Scientist: The target is a Knr4/Smi1-like domain-containing protein from Pseudomonadota.

Target sequence: MKTYTLDDVAILIDKVNKYDDDIINFGTAENAVDDLLIEKAEKTLGLQFTSSYKSFLKNYKGGEIGGEEIFSIYGDCGEGIPAGDIVYRNLLDRKDGFATPEQLIVCDADFDETFYFDYTQFRDGECPLYVMLALGDCEYYASNFYEFLCKELKST

Starting minibinder: MSEKERIRKILIEKIVPLIRELMKKYGGLFSEEQKRAVKEFIRVLVEHPEEFEPESLRRMLELFEAVKDDPAAFKFNLYYLARKVEMRRRRQ

The two are predicted to dock like this:
Amino acid sequence: MKTYTLDDVAILIDKVNKYDDDIINFGTAENAVDDLLIEKAEKTLGLQFTSSYKSFLKNYKGGEIGGEEIFSIYGDCGEGIPAGDIVYRNLLDRKDGFATPEQLIVCDADFDETFYFDYTQFRDGECPLYVMLALGDCEYYASNFYEFLCKELKST
Amino acid sequence: MSEKERIRKILIEKIVPLIRELMKKYGGLFSEEQKRAVKEFIRVLVEHPEEFEPESLRRMLELFEAVKDDPAAFKFNLYYLARKVEMRRRRQ
Repeated sequence: MKTYTLDDVAILIDKVNKYDDDIINFGTAENAVDDLLIEKAEKTLGLQFTSSYKSFLKNYKGGEIGGEEIFSIYGDCGEGIPAGDIVYRNLLDRKDGFATPEQLIVCDADFDETFYFDYTQFRDGECPLYVMLALGDCEYYASNFYEFLCKELKST
Repeated sequence: MSEKERIRKILIEKIVPLIRELMKKYGGLFSEEQKRAVKEFIRVLVEHPEEFEPESLRRMLELFEAVKDDPAAFKFNLYYLARKVEMRRRRQ
């Protein structure tokens, strides 16, 4: 059974960038998310972020793989909070009934496909990701965020 | 006009009237904020069809046909799509 790591993600990022450097648009570790921002987001949402997602936040911040946006912590950039801010998006989706408090929305793919962490299965600092489809159907996608990233990067 | 542009036009010319018809029927279920989001969604479909892949528009038409007789499902899915498009256009 393959256990994915941040190194596996980094290798795939390099492969994709060698093929076409316009596919991935992430930040860097120098401008990434620190622990204080993560702790504040966790407190606001009432969820402990997974170890694999925190590792991504600290090394890549957030951004895009092709047309898919992976959320991050951006905060208030002047007069507004970016649409890709994970706290803003999840509070909005909880208010509108598009997410439960046990679903952490983390990636927008196509207009009818959204990826989320299923916190009803949180264990040992990780939980699986599911894709939410139109009409509310949900399907298992990955066991943690490293596997999620590797699958998305391989699909490019 | 490319083939993709032609397909987008055909699908949008089916989608927008269907949404408008259903909004006449079920619009009372929507808050004023939600109605504003729906109006903006329709505007984007009409004025910026290039932002939607033809396959995505096909799924959208199929969705609204599937929920046209279910007011709660219509409201949920229309507002979900309107919100999703708004977020995509604000992307940073």

Nothing is measured in a lab: the structures are predicted, and each effect is judged by a computed score.

What does E33D/Y79I/Q92I do to the starting binder?

Colleague: It brings a large predicted loss, and the model cannot place the binder reliably. Of these binder residues, only Tyr79 has steady contacts beforehand, lying against the target's Asp96 and Phe98. Isoleucine may be a poor substitute for its flat ring, though the changes cannot be judged separately.

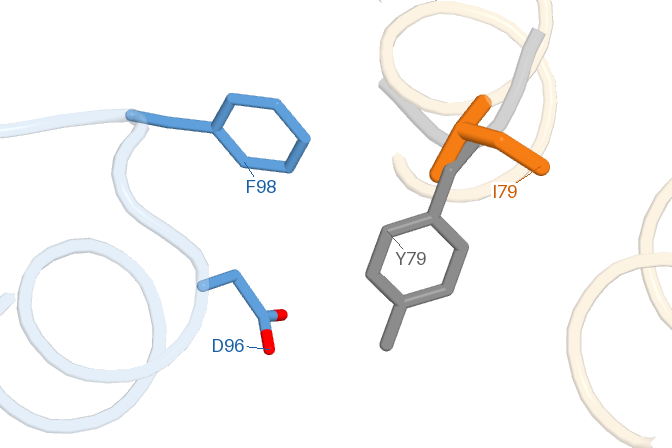
Y79I beside the target's Asp96 and Phe98, with the old side chain gray, the new one orange and target residues blue. Each close-up shows one of several predicted models, with close polar atoms joined by dashes; only those that persist from model to model count as bonds in the text.

Scientist: And E33D/F76Y/R91Y?

Colleague: That ranks lower than the start, which remains the baseline. Binder position 33 stays off the interface, and Tyr76 rests on the target's Phe98 just as phenylalanine does. Tyr91 still meets the target's Glu69 but lacks the arginine's hydrogen bond to the Gly67 backbone. Giving up a positive charge beside an acidic loop plausibly hurts. The binder's Arg83 also ends up near the like-charged target Arg89.

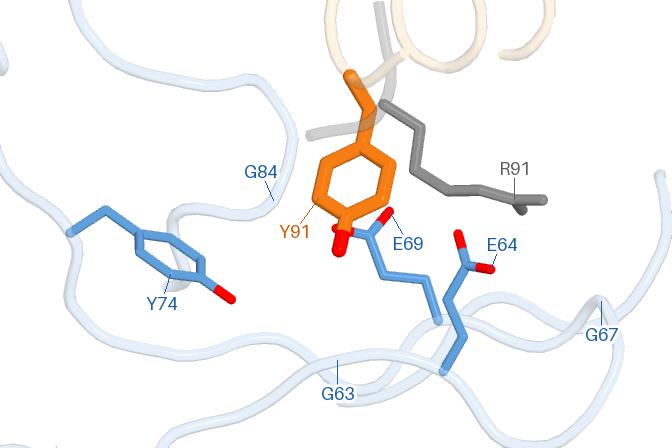
R91Y with nearby target residues, including Glu64, Gly67 and Glu69.

Scientist: How does E51M/F76Y/N77L fare?

Colleague: The modelled interaction gets stronger, and this variant becomes the baseline. In the binder's fourth helix, Asn77 only grazes the target's Leu135, whereas Leu77 settles against it, joined by the binder's Val67. Tyr76 stays on the target's Phe98, and Met51, in a binder loop, brushes Phe111. Better hydrophobic cover for Leu135 is a likely reason, though no change is isolated. The gain comes even though the binder's Arg88 loses its salt bridge to the target's Asp110.

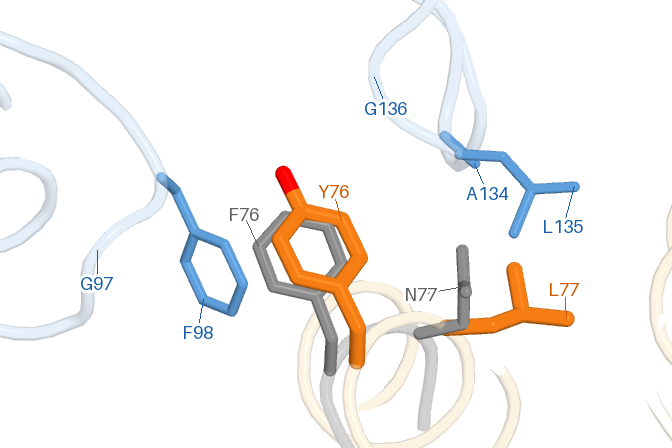
F76Y and N77L near the target's Phe98, Ala134 and Leu135.

Scientist: With those carried forward, what about R59Y/R90K/R91K?

Colleague: It ranks far lower, with no dependable bound arrangement. In the baseline, the binder's Arg59 forms salt bridges with the target's Asp110 and Asp112. Arg90 hydrogen-bonds to the target's Tyr88 and Ile81 backbone, while Arg91 pairs with Glu64 and Glu69. Tyrosine removes a charge, and lysine offers fewer hydrogen-bonding options than arginine, so several polar anchors may weaken together.

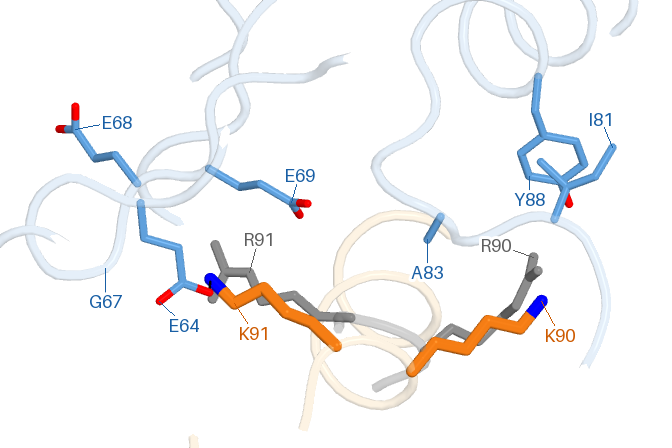
R90K and R91K near the target's Glu64, Glu69, Ile81 and Tyr88.

Scientist: What happens with M51Y/Y76W/Y80E?

Colleague: The binder is predicted to bind much more weakly. Tyr51 has no steady partner, while Trp76 keeps the target's Phe98 and adds Met132. Glu80 also keeps Phe98, but loses the tyrosine's contact with Ala134 and hydrogen bond to Thr114. Elsewhere, the binder's Leu77 and Arg83 lose their hold on Leu135 and Asp96, respectively. A negative charge may be unwelcome on this acidic target, especially against a hydrophobic patch.

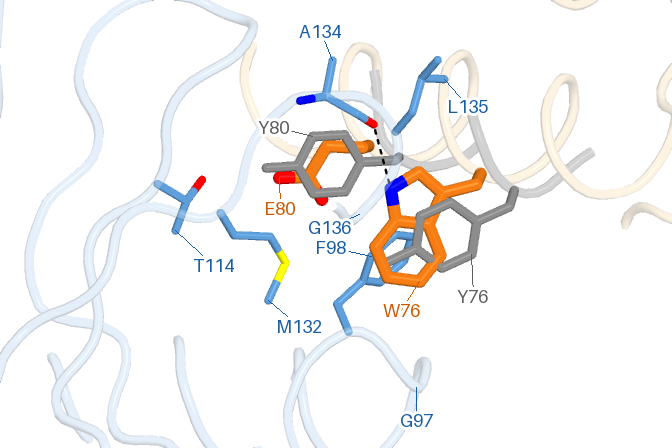
Y76W and Y80E near the target's Phe98, Thr114, Met132 and Ala134.

Scientist: And Y76W/L77A/K84R?

Colleague: It is inferior by the score. Trp76 extends to the target's Leu135 and Gly136, but the small Ala77 only skims Leu135. Arg84 reproduces the lysine's network: a salt bridge to the target's Asp108 and hydrogen bonds to Thr114 and the backbone of Asp110, Phe111 and Glu113. The thinner packing at binder position 77 is the most visible cost, although the other changes may contribute.

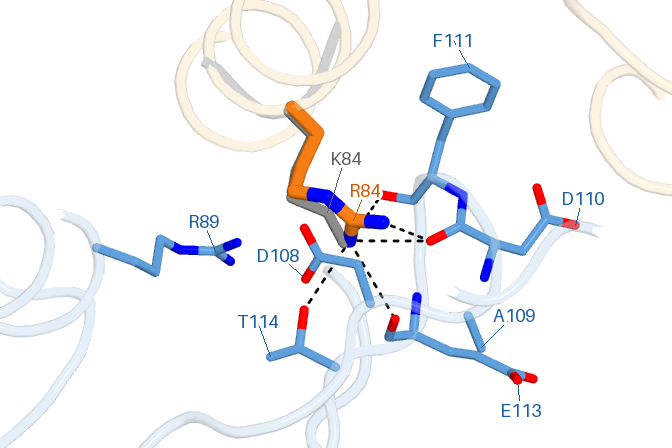
K84R among the target's Asp108, Asp110, Phe111, Glu113 and Thr114.

Scientist: Where does Y76W/R88K/R91K land?

Colleague: It ranks lower than the baseline. Trp76 spreads across the target's Phe98, Met132, Ala134 and Leu135, so broader contact does not guarantee a better variant. Lys88 gives up the arginine's packing on the target's Phe111. Lys91 keeps the salt bridges to Glu64 and Glu69 but loses the hydrogen bond to the target's Gly67 backbone. That suggests these arginines supply shape as well as charge.

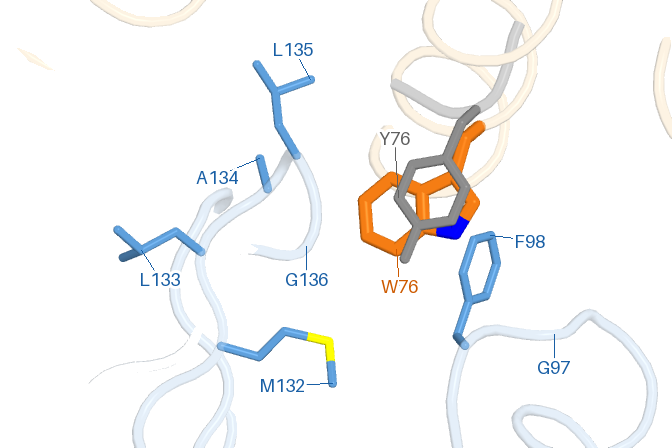
Y76W near the target's Phe98, Met132, Ala134 and Leu135.

Scientist: What about Y79W/L81W/R90Q?

Colleague: The modelled interaction gets much weaker. Trp79 keeps the target's Phe98 but leaves Asp96. Trp81 packs against Phe111, as leucine does, and adds a hydrogen bond to its backbone. The clearest loss is at binder position 90, where the shorter, neutral glutamine drops the hydrogen bonds to the target's Ile81 and Tyr88 and hardly reaches Ala83. That is a plausible cause, but the tryptophans are not ruled out.

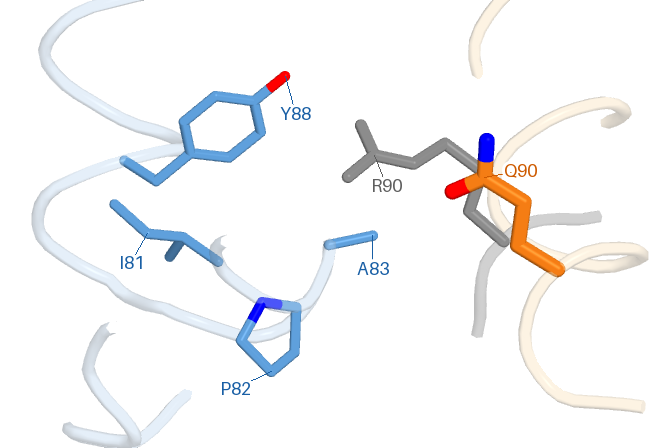
R90Q near the target's Ile81, Ala83 and Tyr88.

Scientist: How about K84W/V85H/R90V?

Colleague: That gives a large predicted loss, and the binder's placement becomes uncertain. The baseline's Lys84 sits among oxygen atoms of the target's Asp108, Thr114 and nearby backbone, a site that a bulky, neutral tryptophan probably cannot satisfy. Histidine replaces binder Val85, a hydrophobic partner of the target's Phe111, and Val90 has no way to make the arginine's side-chain hydrogen bonds.

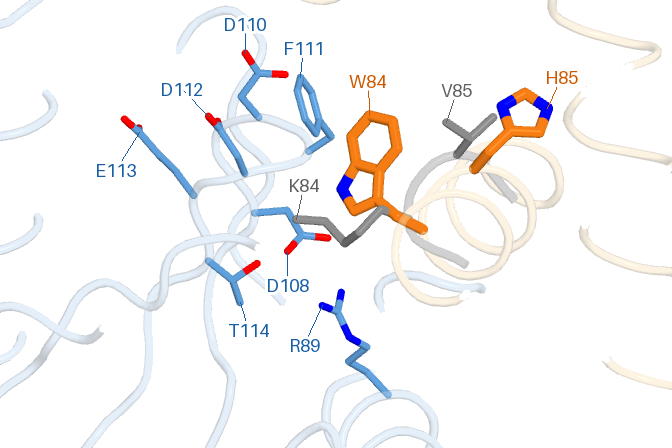
K84W and V85H near the target's Asp108, Phe111 and Thr114.

Scientist: And Y76F/K84V/R88H?

Colleague: By the score it is far inferior, with no trustworthy complex to inspect. Phe76 simply restores the starting residue, so suspicion falls more on the others. Valine has neither the reach nor the charge of the binder's Lys84 for the target's Asp108, and histidine may not reproduce Arg88's packing on the target's Phe111.

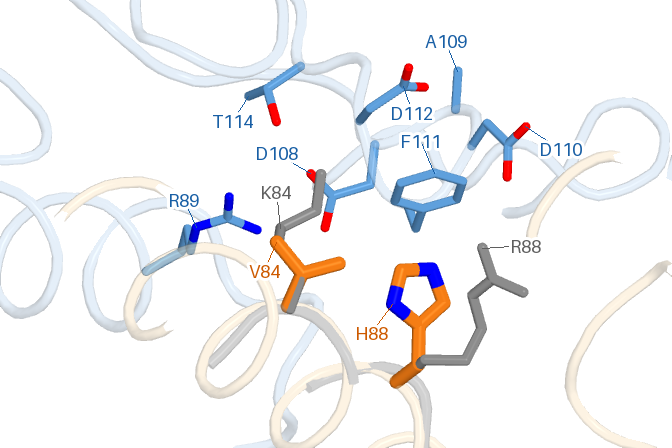
K84V and R88H near the target's Asp108, Asp110 and Phe111.

Scientist: What does M51L/M87V/R88Y do?

Colleague: It ranks far lower, and again the model settles on no convincing arrangement. In the baseline, the binder's Met87 lies against the target's Ala83 and Leu92, Arg88 leans on Phe111, and Met51 only brushes it. A short, branched valine may fail to span methionine's gap, and it is less suited to a helix. Tyr88 also removes a positive charge from the binder.

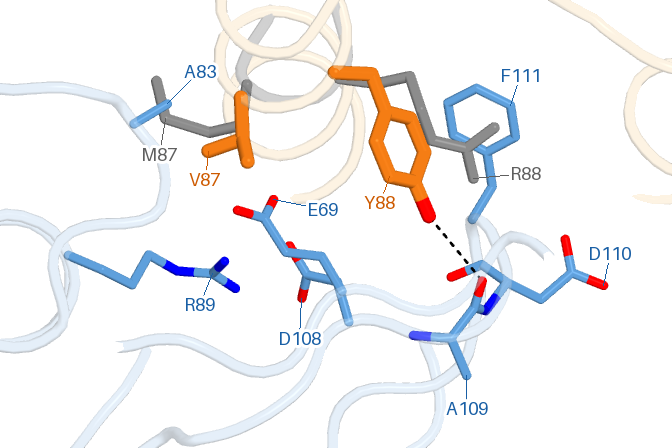
M87V and R88Y near the target's Ala83, Arg89 and Phe111.

Scientist: What comes of A66K/Y79W/Y80G?

Colleague: It is predicted to bind more tightly, and it becomes the new baseline. Lys66, in the binder's third helix, reaches the target's Leu135, which alanine does not. Trp79 packs on Phe98, while Gly80 scarcely touches that ring and gives up the hydrogen bond to Thr114. Meanwhile the binder's Arg59 and Leu63 gain contact with Phe111, and Tyr76 with Ala134. Lys84 also no longer sits close to the target's Arg89.

Removing the ring at position 80 may let the helices settle differently, without the charge that glutamate brings. Still, no single change can take the credit, and Y79W also appears in a variant that ranks far lower.

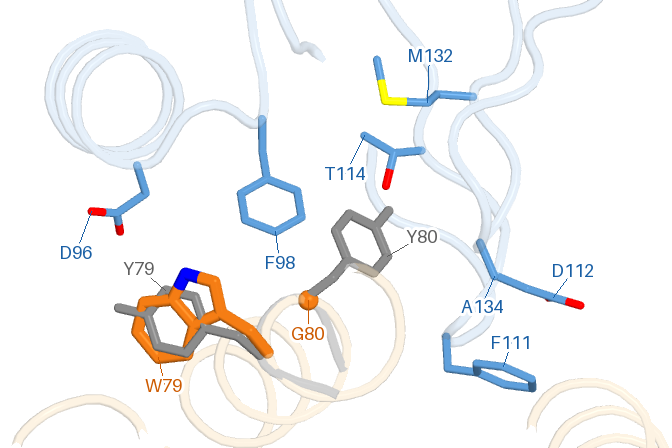
Y79W and Y80G near the target's Asp96, Phe98, Thr114 and Ala134.

Scientist: On that baseline, what about S56K/M60W/M87D?

Colleague: The result is a predicted loss. Lys56 forms salt bridges with the target's Asp110 and Asp112, but the binder's Arg59 loses those same partners, so the pairing merely changes hands. Trp60 keeps the target's Phe111 and adds a hydrogen bond to Asp112. Asp87 abandons the methionine's packing on the target's Arg89 and Leu92, which may outweigh the additions.

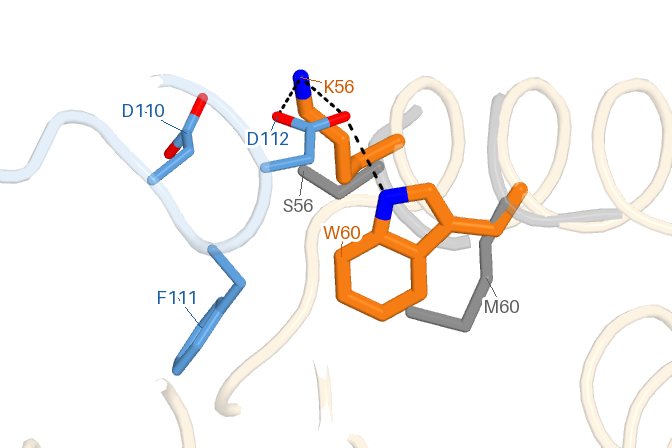
S56K and M60W beside the target's Asp110, Phe111 and Asp112.

Scientist: And R59Y/M60N/K84R?

Colleague: The modelled interaction is far weaker. Tyr59 loses the salt bridges to the target's Asp110 and Asp112, and nothing replaces them. Asn60 keeps Phe111 and hydrogen-bonds to Asp112. Arg84 retains the lysine's polar partners but comes close to the target's Arg89. The binder's Leu63 also slips off Phe111, and Lys66 off Leu135. Losing the charge at position 59 probably matters, as both variants carrying R59Y rank far lower.

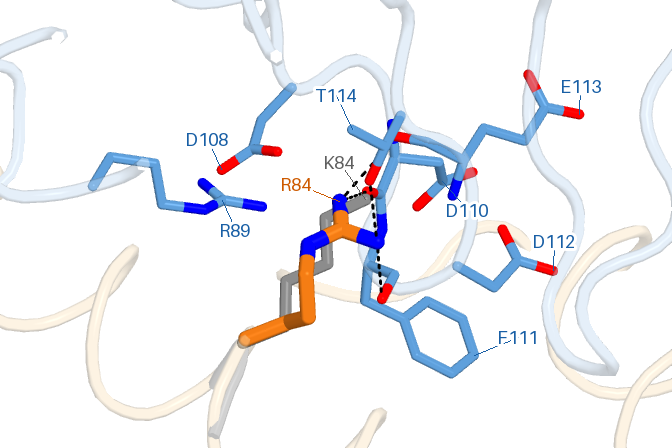
K84R among the target's Arg89, Asp108, Asp112 and Thr114.

Scientist: What happens with R20K/E40Q/V46K?

Colleague: It ranks about the same, and the baseline is kept. These positions lie in the binder's first and second helices and make no steady contact with the target before or after, which probably explains their tolerance.

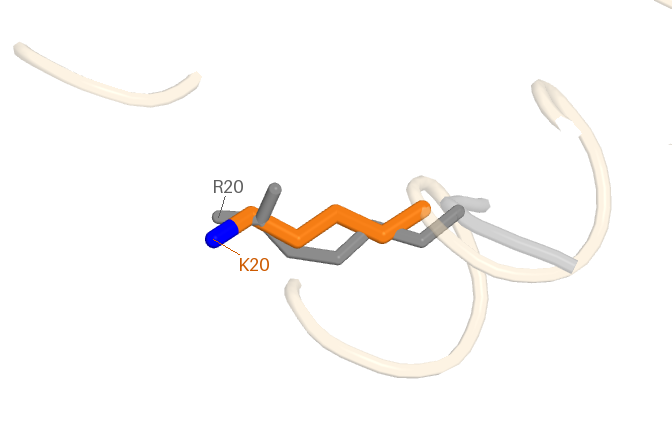
R20K, with no target residue close enough to be drawn.

Scientist: How does R59I/L63Q/R83K fare?

Colleague: It is a large predicted loss, with the binder's position left unresolved. Isoleucine cannot replace Arg59's salt bridges, and polar glutamine displaces binder Leu63 from between the target's Phe111 and Leu135. The baseline's Arg83 pairs with the target's Asp93 and Asp96 while lying against Phe98. Lysine keeps the charge but may not manage both roles. Any of these changes could be responsible.

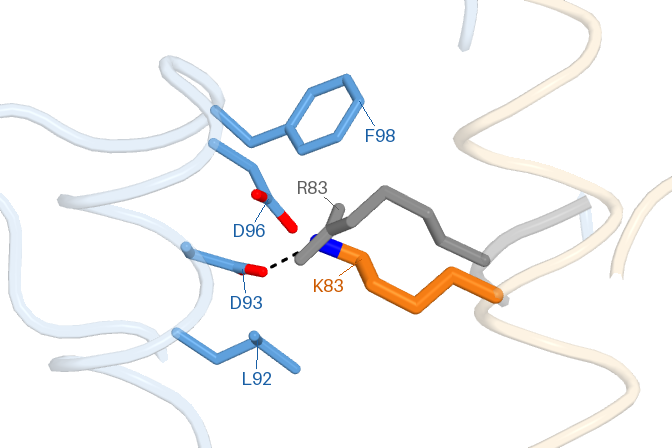
R83K near the target's Leu92, Asp93, Asp96 and Phe98.

Scientist: Which design is best overall?

Colleague: The one carrying E51M/A66K/F76Y/N77L/Y79W/Y80G. It ranks far higher than the start, with a confidently predicted interface.

Its sequence is: MSEKERIRKILIEKIVPLIRELMKKYGGLFSEEQKRAVKEFIRVLVEHPEMFEPESLRRMLELFEKVKDDPAAFKYLLWGLARKVEMRRRRQ

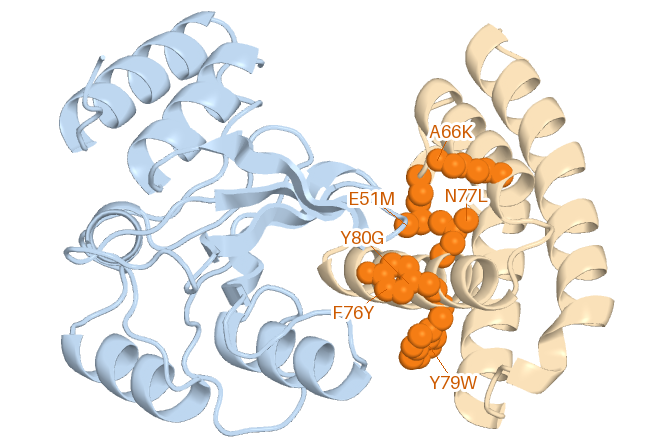
The whole final complex, with the target pale blue, the binder pale orange and side chains that differ from the start as orange spheres.

Scientist: So what does this target want from a binder?

Colleague: The predictions favor hydrophobic packing flanked by positive charge, supplied by the third and fourth helices. The target's Phe111 is covered by nonpolar binder residues such as Met60, Leu63 and Leu81, with Ser56 alongside, hydrogen-bonding to Asp110. Its Leu135 takes Leu77, Val67 and the long side chain of Lys66. Its Phe98 suits aromatic rings at binder positions 76 and 79, with glycine accepted at 80, and its Leu92 suits the long, nonpolar Met87.

Among the binder's charged residues, the predictions favor Lys84 for the target's Asp108 and Thr114, Arg59 for Asp110 and Asp112, Arg83 for Asp93 and Asp96, Arg90 for Tyr88, and Arg91 for Glu69. Because the changes come in groups, each preference is an inference. The predictions argue against neutralizing these anchors, assuming lysine and arginine are interchangeable, putting acids at binder positions 80 or 87, shrinking Leu77, or enlarging position 76 to tryptophan just to add contact.